Design review of a minibinder against a Flavobacteriaceae thioredoxin

Target thioredoxin: MYQKLLILIIFFSSTCLGFSQEKSTDELTELVEWVYNVDEGIKLGEKADKDVIIYFGMKKCVPCRFIKKYAFVTEEFKEYSKKFVMVKIYDDLDKENTENQEYVKKYREIYGIESVPTMVLLKRNGEQDSFFTYVRKPDDLINQIEEYYN

Starting binder, 94 residues: MLYLLSSEEFQRELRRVRRRLRDRRLRRLVRRLARRARRRVRRAGGVDDMSDAEFDAILDEMDDELAPYGLSDMQRYILMQMIFDMVFEGVDFD

Here is the predicted structure of the unmutated complex.
Amino acid sequence: MYQKLLILIIFFSSTCLGFSQEKSTDELTELVEWVYNVDEGIKLGEKADKDVIIYFGMKKCVPCRFIKKYAFVTEEFKEYSKKFVMVKIYDDLDKENTENQEYVKKYREIYGIESVPTMVLLKRNGEQDSFFTYVRKPDDLINQIEEYYN
Amino acid sequence: MLYLLSSEEFQRELRRVRRRLRDRRLRRLVRRLARRARRRVRRAGGVDDMSDAEFDAILDEMDDELAPYGLSDMQRYILMQMIFDMVFEGVDFD
């Protein structure tokens, strides 16, 4: 089996599948390469000499939906985000997912997170910044991050 | 230098939203939006069973209906989040 054949099969399969059930197959897919562990993200940043951005989000969070729609699903933000190690801490509101619930609680306490969505910027020089974010346009999040570099 | 989140900006915008809610026309719209959202959450089987697509659709409808009221983007997000918080917690807007 060759990867070329698998790619072609996947492409044709998406045109033949009956994804007409209640959930649409056209739900937006994030293009950012997320790391889901803060300690791993920090180690990767050290190894690659990249700053780290930790995104704190939550299910059913209104501005979080707009950040996804206007940034995380775009090629523009994907390309921009390669300058960083992107870490995601996401509260799925699933109390039975106790490992994730404890992980979210831990890092909200460490970084003093009182609202979402919030970005925490960990710079290579040891500086740390954070900001509450909201976006309406594709470049809004990029511009907000860039304010910490001028 | 450590930059903490400024709760002052958020609280200022929250107070501005609360002042705008003195407008009876806006309050009536907000109550209507909350009732509509509550029905859709109930039809979905509760908040945990509501899909992201359904949530986004409700948000788009609210955003369109709120547009004539001259709220800033931040104020509009705060107001929509207040509506959903009340719906998800099962309380009435007052």

The target site has a largely nonpolar centre formed by V62, P63, F66 and Y134, with F132 nearby and the positively charged K60, R65, K69 and R136 around it. The starting binder lays its fourth helix across the centre, while its third helix presents acidic side chains to the rim. All structures and binding effects described here come from computation rather than experiment. Each candidate is built on and compared with the reference, the best design up to that point.

1. The first candidate makes the binder mutations L59P and Y77F. L59 rests on target V62 and R65, while Y77 lies against target P63, F66, Y134 and R136 and hydrogen-bonds to the backbone of target V135. The pair is predicted to weaken binding. The binder shifts, with P59 meeting target F66 and F77 meeting target P63, F132 and Y134, without the hydrogen bond. Proline lacks the backbone NH that a helix needs, so distortion of the third helix is a plausible cause.

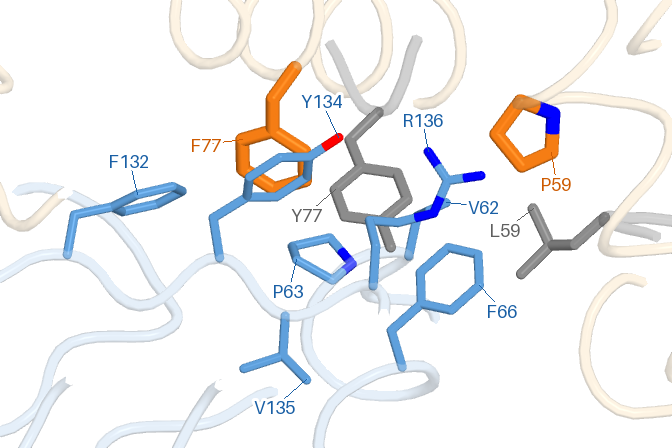
Binder mutations L59P and Y77F near target V62, P63, F66 and Y134, with old side chains in gray, new ones in orange and target residues in blue. In every panel, a dashed line is a polar contact in that particular model; some don't hold up in repeat predictions, and the text doesn't count them.

2. Binder Y3, which has no consistent target contact, and F55, which lies against target K60 and R65, undergo Y3H and F55I. This is predicted to boost binding, and the candidate becomes the reference. In a shifted pose, H3 grazes target F131 and F132, I55 keeps the R65 contact, and binder D52 gains a salt bridge to target K68. The smaller isoleucine may let the helix settle more closely, though neither mutation is tested alone.

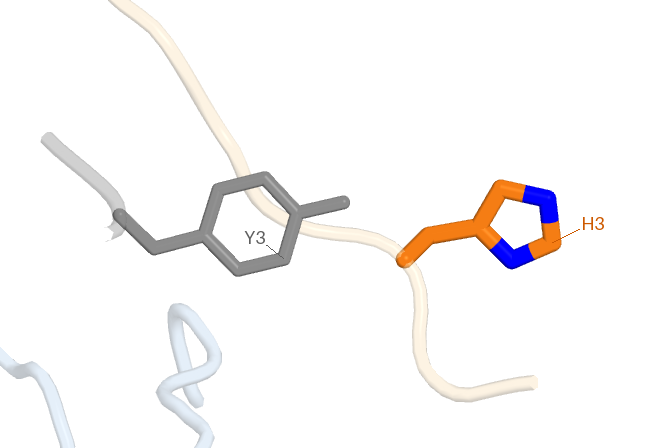
Binder mutation Y3H, with the old binder overlaid on the new pose and no target residue close enough to draw.

3. Next come I55H and Q81R. Binder I55 touches target R65, and Q81 sits against target V62 while hydrogen-bonding to the backbone of target K60 and V62. The predicted effect is severely damaging, and no reliable bound arrangement emerges. Arginine probably cannot reproduce glutamine's close fit to the backbone, and it brings positive charge to an already basic site. Histidine may add to the loss.

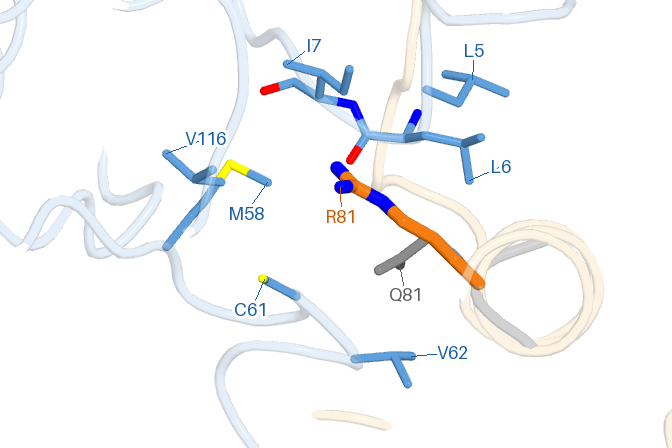
Binder mutation Q81R, overlaid on the earlier pose, near target M58, C61, V62 and V116.

4. F10L alters a binder residue with no lasting target contact, and E89H replaces one that forms a salt bridge with target K60. Together they are predicted to diminish binding. L10 also stays off the target, and H89 touches K60 without the charge pairing. The contacts do not settle the cause, since a smaller residue at position 10 could also affect the binder's own fold.

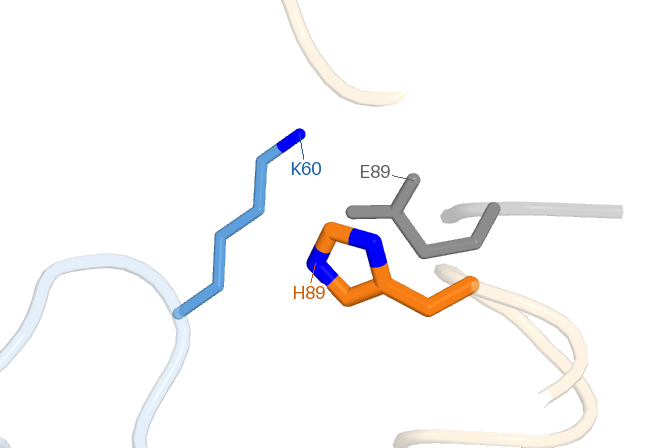
Binder mutation E89H beside target K60.

5. This candidate combines Q81E, at the binder residue that grips the backbone of target K60 and V62, with E89A, at the salt-bridge partner of K60. Binding is predicted to weaken sharply, and the complex cannot be modelled with confidence. Glutamate has nearly the shape of glutamine, but it cannot donate a hydrogen bond and is costly to bury. Both substitutions of Q81 accompany a large loss, which suggests that its amide matters, although each comes with a second mutation.

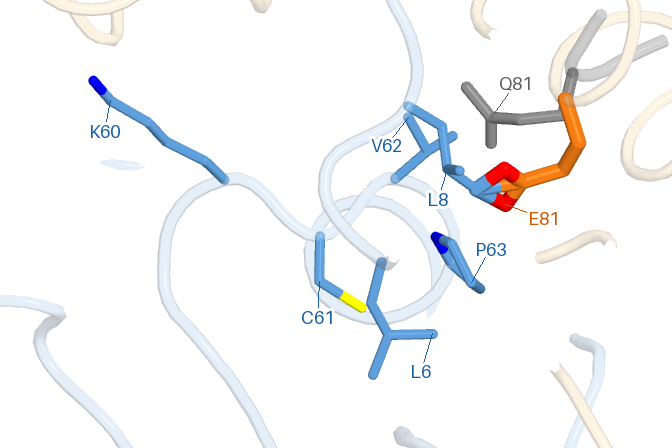
Binder mutation Q81E near target K60, C61, V62 and P63.

6. D73E is paired with Y77F. Binder D73 touches target Y134 and forms a salt bridge with target R136, while Y77 contacts target V62, P63, F66, Y134 and R136 and bonds to the V135 backbone. The combination is predicted to be advantageous and is carried forward as the reference. E73 keeps the salt bridge, and F77 keeps all of the ring's packing without the hydrogen bond. The hydroxyl thus appears dispensable on this nonpolar patch, which points to proline as the likelier problem in candidate 1.

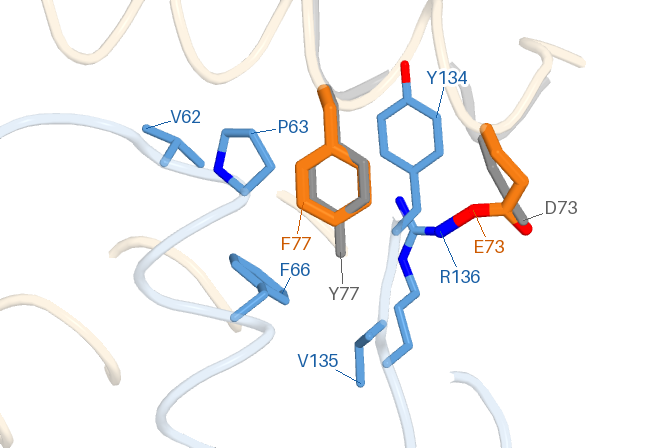
Binder mutations D73E and Y77F among target V62, P63, F66, Y134 and R136.

7. Binder F10, away from the interface, and F77, at its nonpolar centre, are changed by F10Y and F77E. The result is predicted to be highly damaging. The binder moves, and Y10 reaches target F132. E77 touches target Y134 and pairs with target R136 but leaves V62, P63 and F66. A new salt bridge apparently cannot make up for losing the ring that covers those residues.

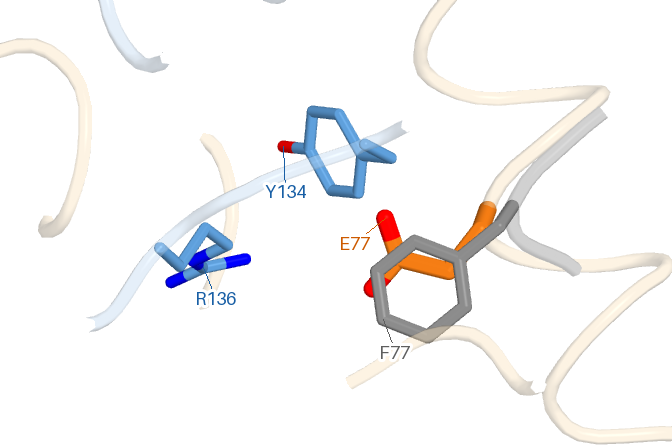
Binder mutation F77E near target Y134 and R136, with the old binder overlaid on the new pose.

8. M74I and F77W change binder M74, which leans on target Y134, and the central ring F77. They are predicted to diminish binding greatly. In the altered pose, I74 meets target F132, W77 lies on target P63, F132 and Y134, and binder D56 loses its salt bridge to target R65. Tryptophan may be too large for the place that phenylalanine fills, and the branched isoleucine may fit the helix less well than methionine.

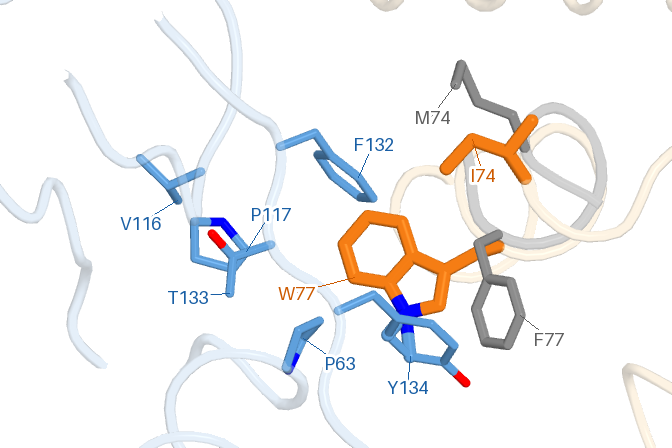
Binder mutations M74I and F77W near target P63, F132 and Y134, with the old binder overlaid on the new pose.

9. E73R reverses the charge of the binder residue paired with target R136, and M74L replaces the neighbour that touches target Y134. A large drop in binding is predicted. The pose changes, leaving R73 on target Y134 and L74 on target F132, and binder F77 loses contact with R136. Repulsion between the arginines is a likely contributor. Both replacements of M74 also end up on F132, so methionine may help to hold the helix in position.

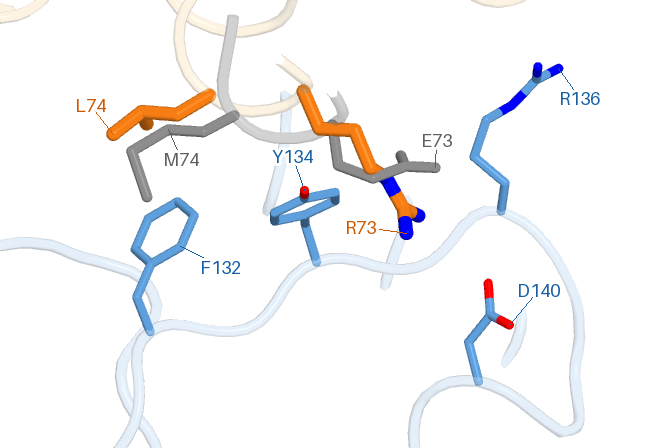
Binder mutations E73R and M74L near target F132, Y134, R136 and D140.

10. The mutations here are L5G, at a binder loop residue with no persistent contact in the reference, and F84Y, at a ring lying against target K60 and V62. They are predicted to strengthen binding, making this the new reference. Y84 keeps the same partners, G5 brushes target E114 and S115, and binder L4 now rests on target P63. Glycine's flexibility may let the loop bring L4 into place, while tyrosine may suit a spot between a nonpolar residue and a charged one.

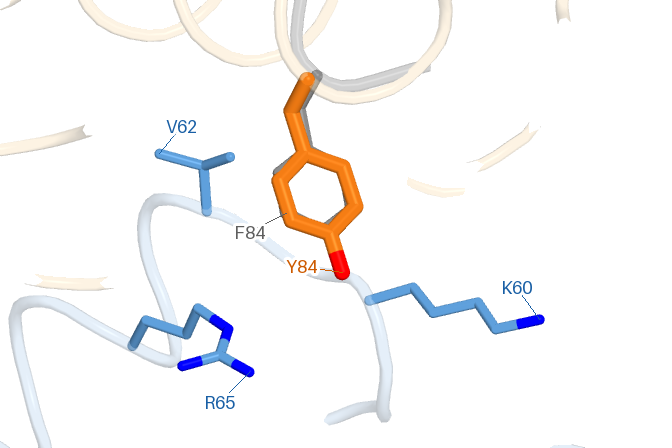
Binder mutation F84Y beside target K60, V62 and R65.

11. Binder L4 on target P63 and binder M80 on target F66 are replaced through L4S and M80W. The pair is predicted to be very damaging and yields no dependable model of the complex. Serine gives up leucine's nonpolar surface, and tryptophan probably crowds the centre of the interface. Either could account for the loss.

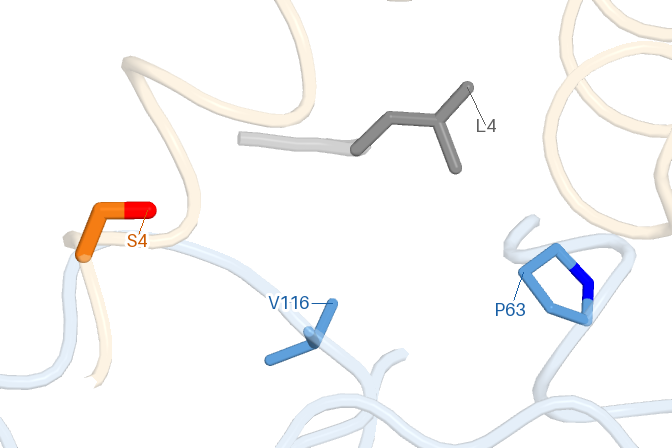
Binder mutation L4S, overlaid on the earlier pose, near target P63 and V116.

12. D60E lengthens the binder acid that pairs with target K69 and hydrogen-bonds to target Y70, while E73D shortens the one paired with target R136. The exchange is predicted to be tolerated, with no clear gain, so the reference stands. Those polar interactions all survive, and E60 and D73 also touch target F66 and Y134, respectively. Charge seems to matter more than length at these positions, probably because the target's lysine and arginine can adjust.

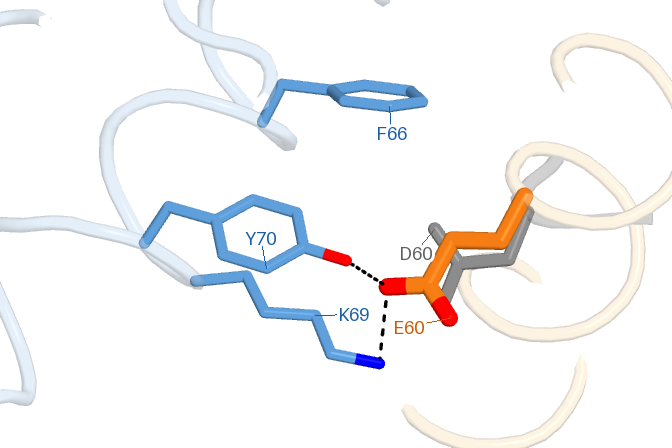
Binder mutation D60E near target F66, K69 and Y70.

13. M80Y and E89D act on binder residues that contact target F66 and K60, respectively. This candidate is predicted to weaken binding. Y80 touches target V62 as well as F66, and D89 retains the salt bridge to K60. However, binder D60 loses its hydrogen bond to target Y70, and binder D63 comes away from F66. As with tryptophan, a rigid ring at position 80 may displace neighbours that the flexible methionine accommodates.

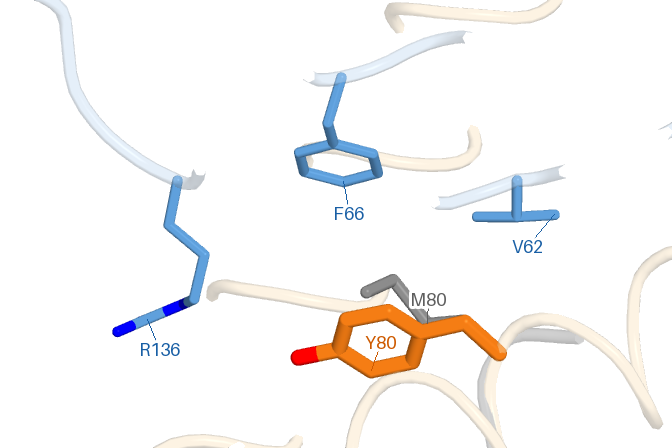
Binder mutation M80Y near target V62, F66 and R136.

14. D60W and D63V remove acids from the binder's third helix. D60 engages target K69 and Y70, while D63 touches target F66 and forms a salt bridge with target R136. The change is predicted to be damaging. W60 spreads over target F66, K69 and Y70 and still hydrogen-bonds to Y70, and V63 touches F66, but the salt bridges from these positions are gone. Extra nonpolar contact seems a poor substitute for charge pairing on this rim.

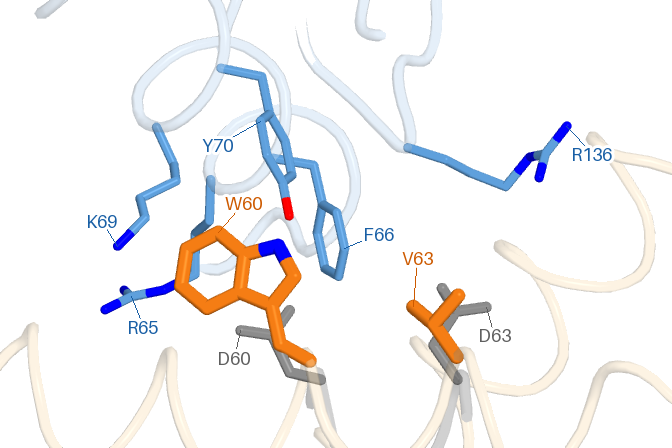
Binder mutations D60W and D63V near target F66, K69, Y70 and R136.

15. In S7R and Y84W, the old binder residues are a serine that only skims target E114 and F132 and a tyrosine against target K60 and V62. These mutations are predicted to diminish binding. R7 gains a salt bridge to target E114 and W84 keeps the tyrosine's partners, yet binder L59 leaves target F66 and binder D60 no longer bonds to target Y70. The larger ring or the rearranged N-terminal loop may disturb the seating of the third helix.

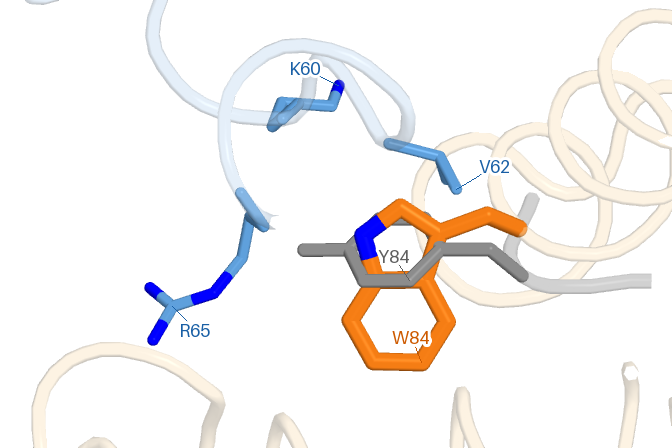
Binder mutation Y84W beside target K60, V62 and R65.

16. R76P replaces a binder arginine close to the like-charged target R136, and E89Y replaces the salt-bridge partner of target K60. The predicted effect is neutral, and neither mutation is kept. P76 makes only glancing contact with R136, and Y89 lies against K60. Relief of repulsion may offset the proline and the lost charge pair, but the salt bridge from position 89 does not appear essential.

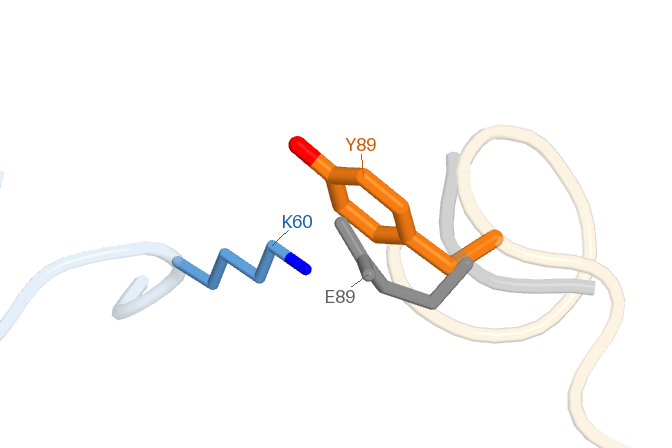
Binder mutation E89Y beside target K60.

17. S51N changes a binder loop residue with no regular target contact, and D52E extends an acid paired with target R65. Both together are predicted to be tolerated without improving on the reference. N51 remains free of the target, while E52 keeps the salt bridge and adds a hydrogen bond from its backbone to R65. Again, either acid seems able to serve.

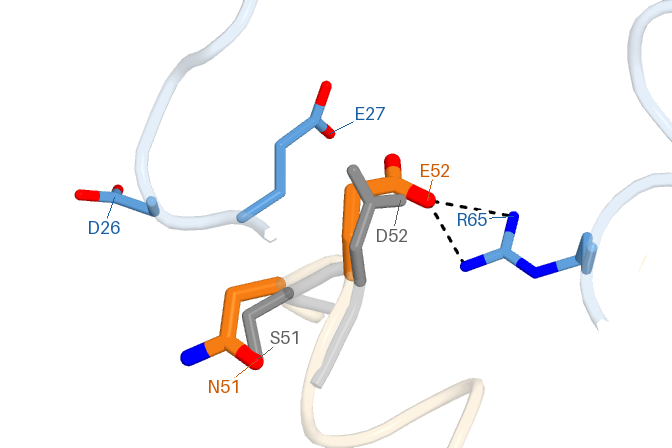
Binder mutations S51N and D52E near target D26, E27 and R65.

18. H3I and I55D replace binder residues that rest on target M58 and R65, respectively. The candidate is predicted to weaken binding. The pose shifts, and I3 forms a backbone-to-backbone hydrogen bond with target V116. D55 hardly reaches R65, and binder D60 loses its bond to target Y70. Despite the arginine's charge, position 55 seems better served by a nonpolar side chain that can lie along it.

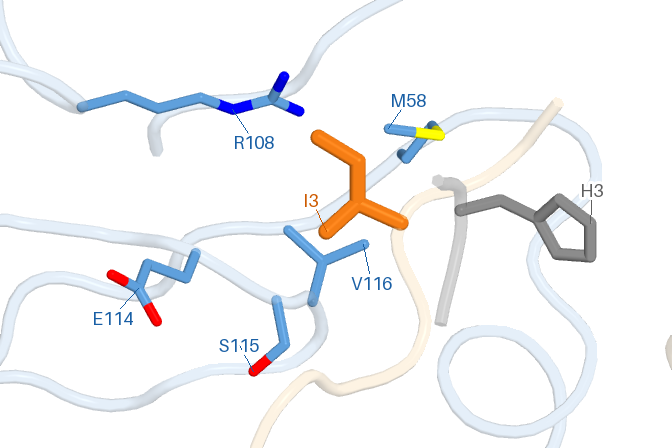
Binder mutation H3I near target M58, E114, S115 and V116.

The best design is candidate 10, which carries Y3H, L5G, F55I, D73E, Y77F and F84Y. Its interface is modelled with confidence, and it is predicted to bind much more strongly than the starting binder.

Final binder: MLHLGSSEEFQRELRRVRRRLRDRRLRRLVRRLARRARRRVRRAGGVDDMSDAEIDAILDEMDDELAPYGLSEMQRFILMQMIYDMVFEGVDFD

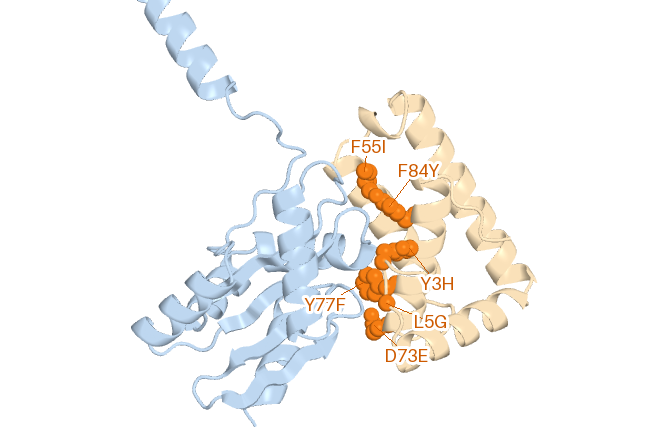
The final complex, with the target in pale blue, the binder in pale orange and the side chains that differ from the start as orange spheres.

Because the mutations come in pairs, preferences at single positions are inferences. At the centre, the predictions favor a phenylalanine-sized ring at binder position 77 over target V62, P63, F66 and Y134, supported by binder L59, M74 and M80. They favor glutamine at binder position 81 to hydrogen-bond to the backbone of target K60 and V62, with tyrosine at 84 nearby. Nonpolar contact from binder L4 to target P63, and from binder I55 to target R65, also appears useful.

Around the rim, the predictions favor acids at binder positions 52 and 56 for target R65, at 60 for target K69, and at 63 and 73 for target R136. Aspartate and glutamate both serve at 52, 60 and 73, and the acid at 89 looks less important. The changes to avoid are a charge at binder position 55, 77 or 81, a positive residue at 73, proline at 59, a ring at 80, tryptophan at 77 or 84, and trading the acids at 60 and 63 for nonpolar side chains.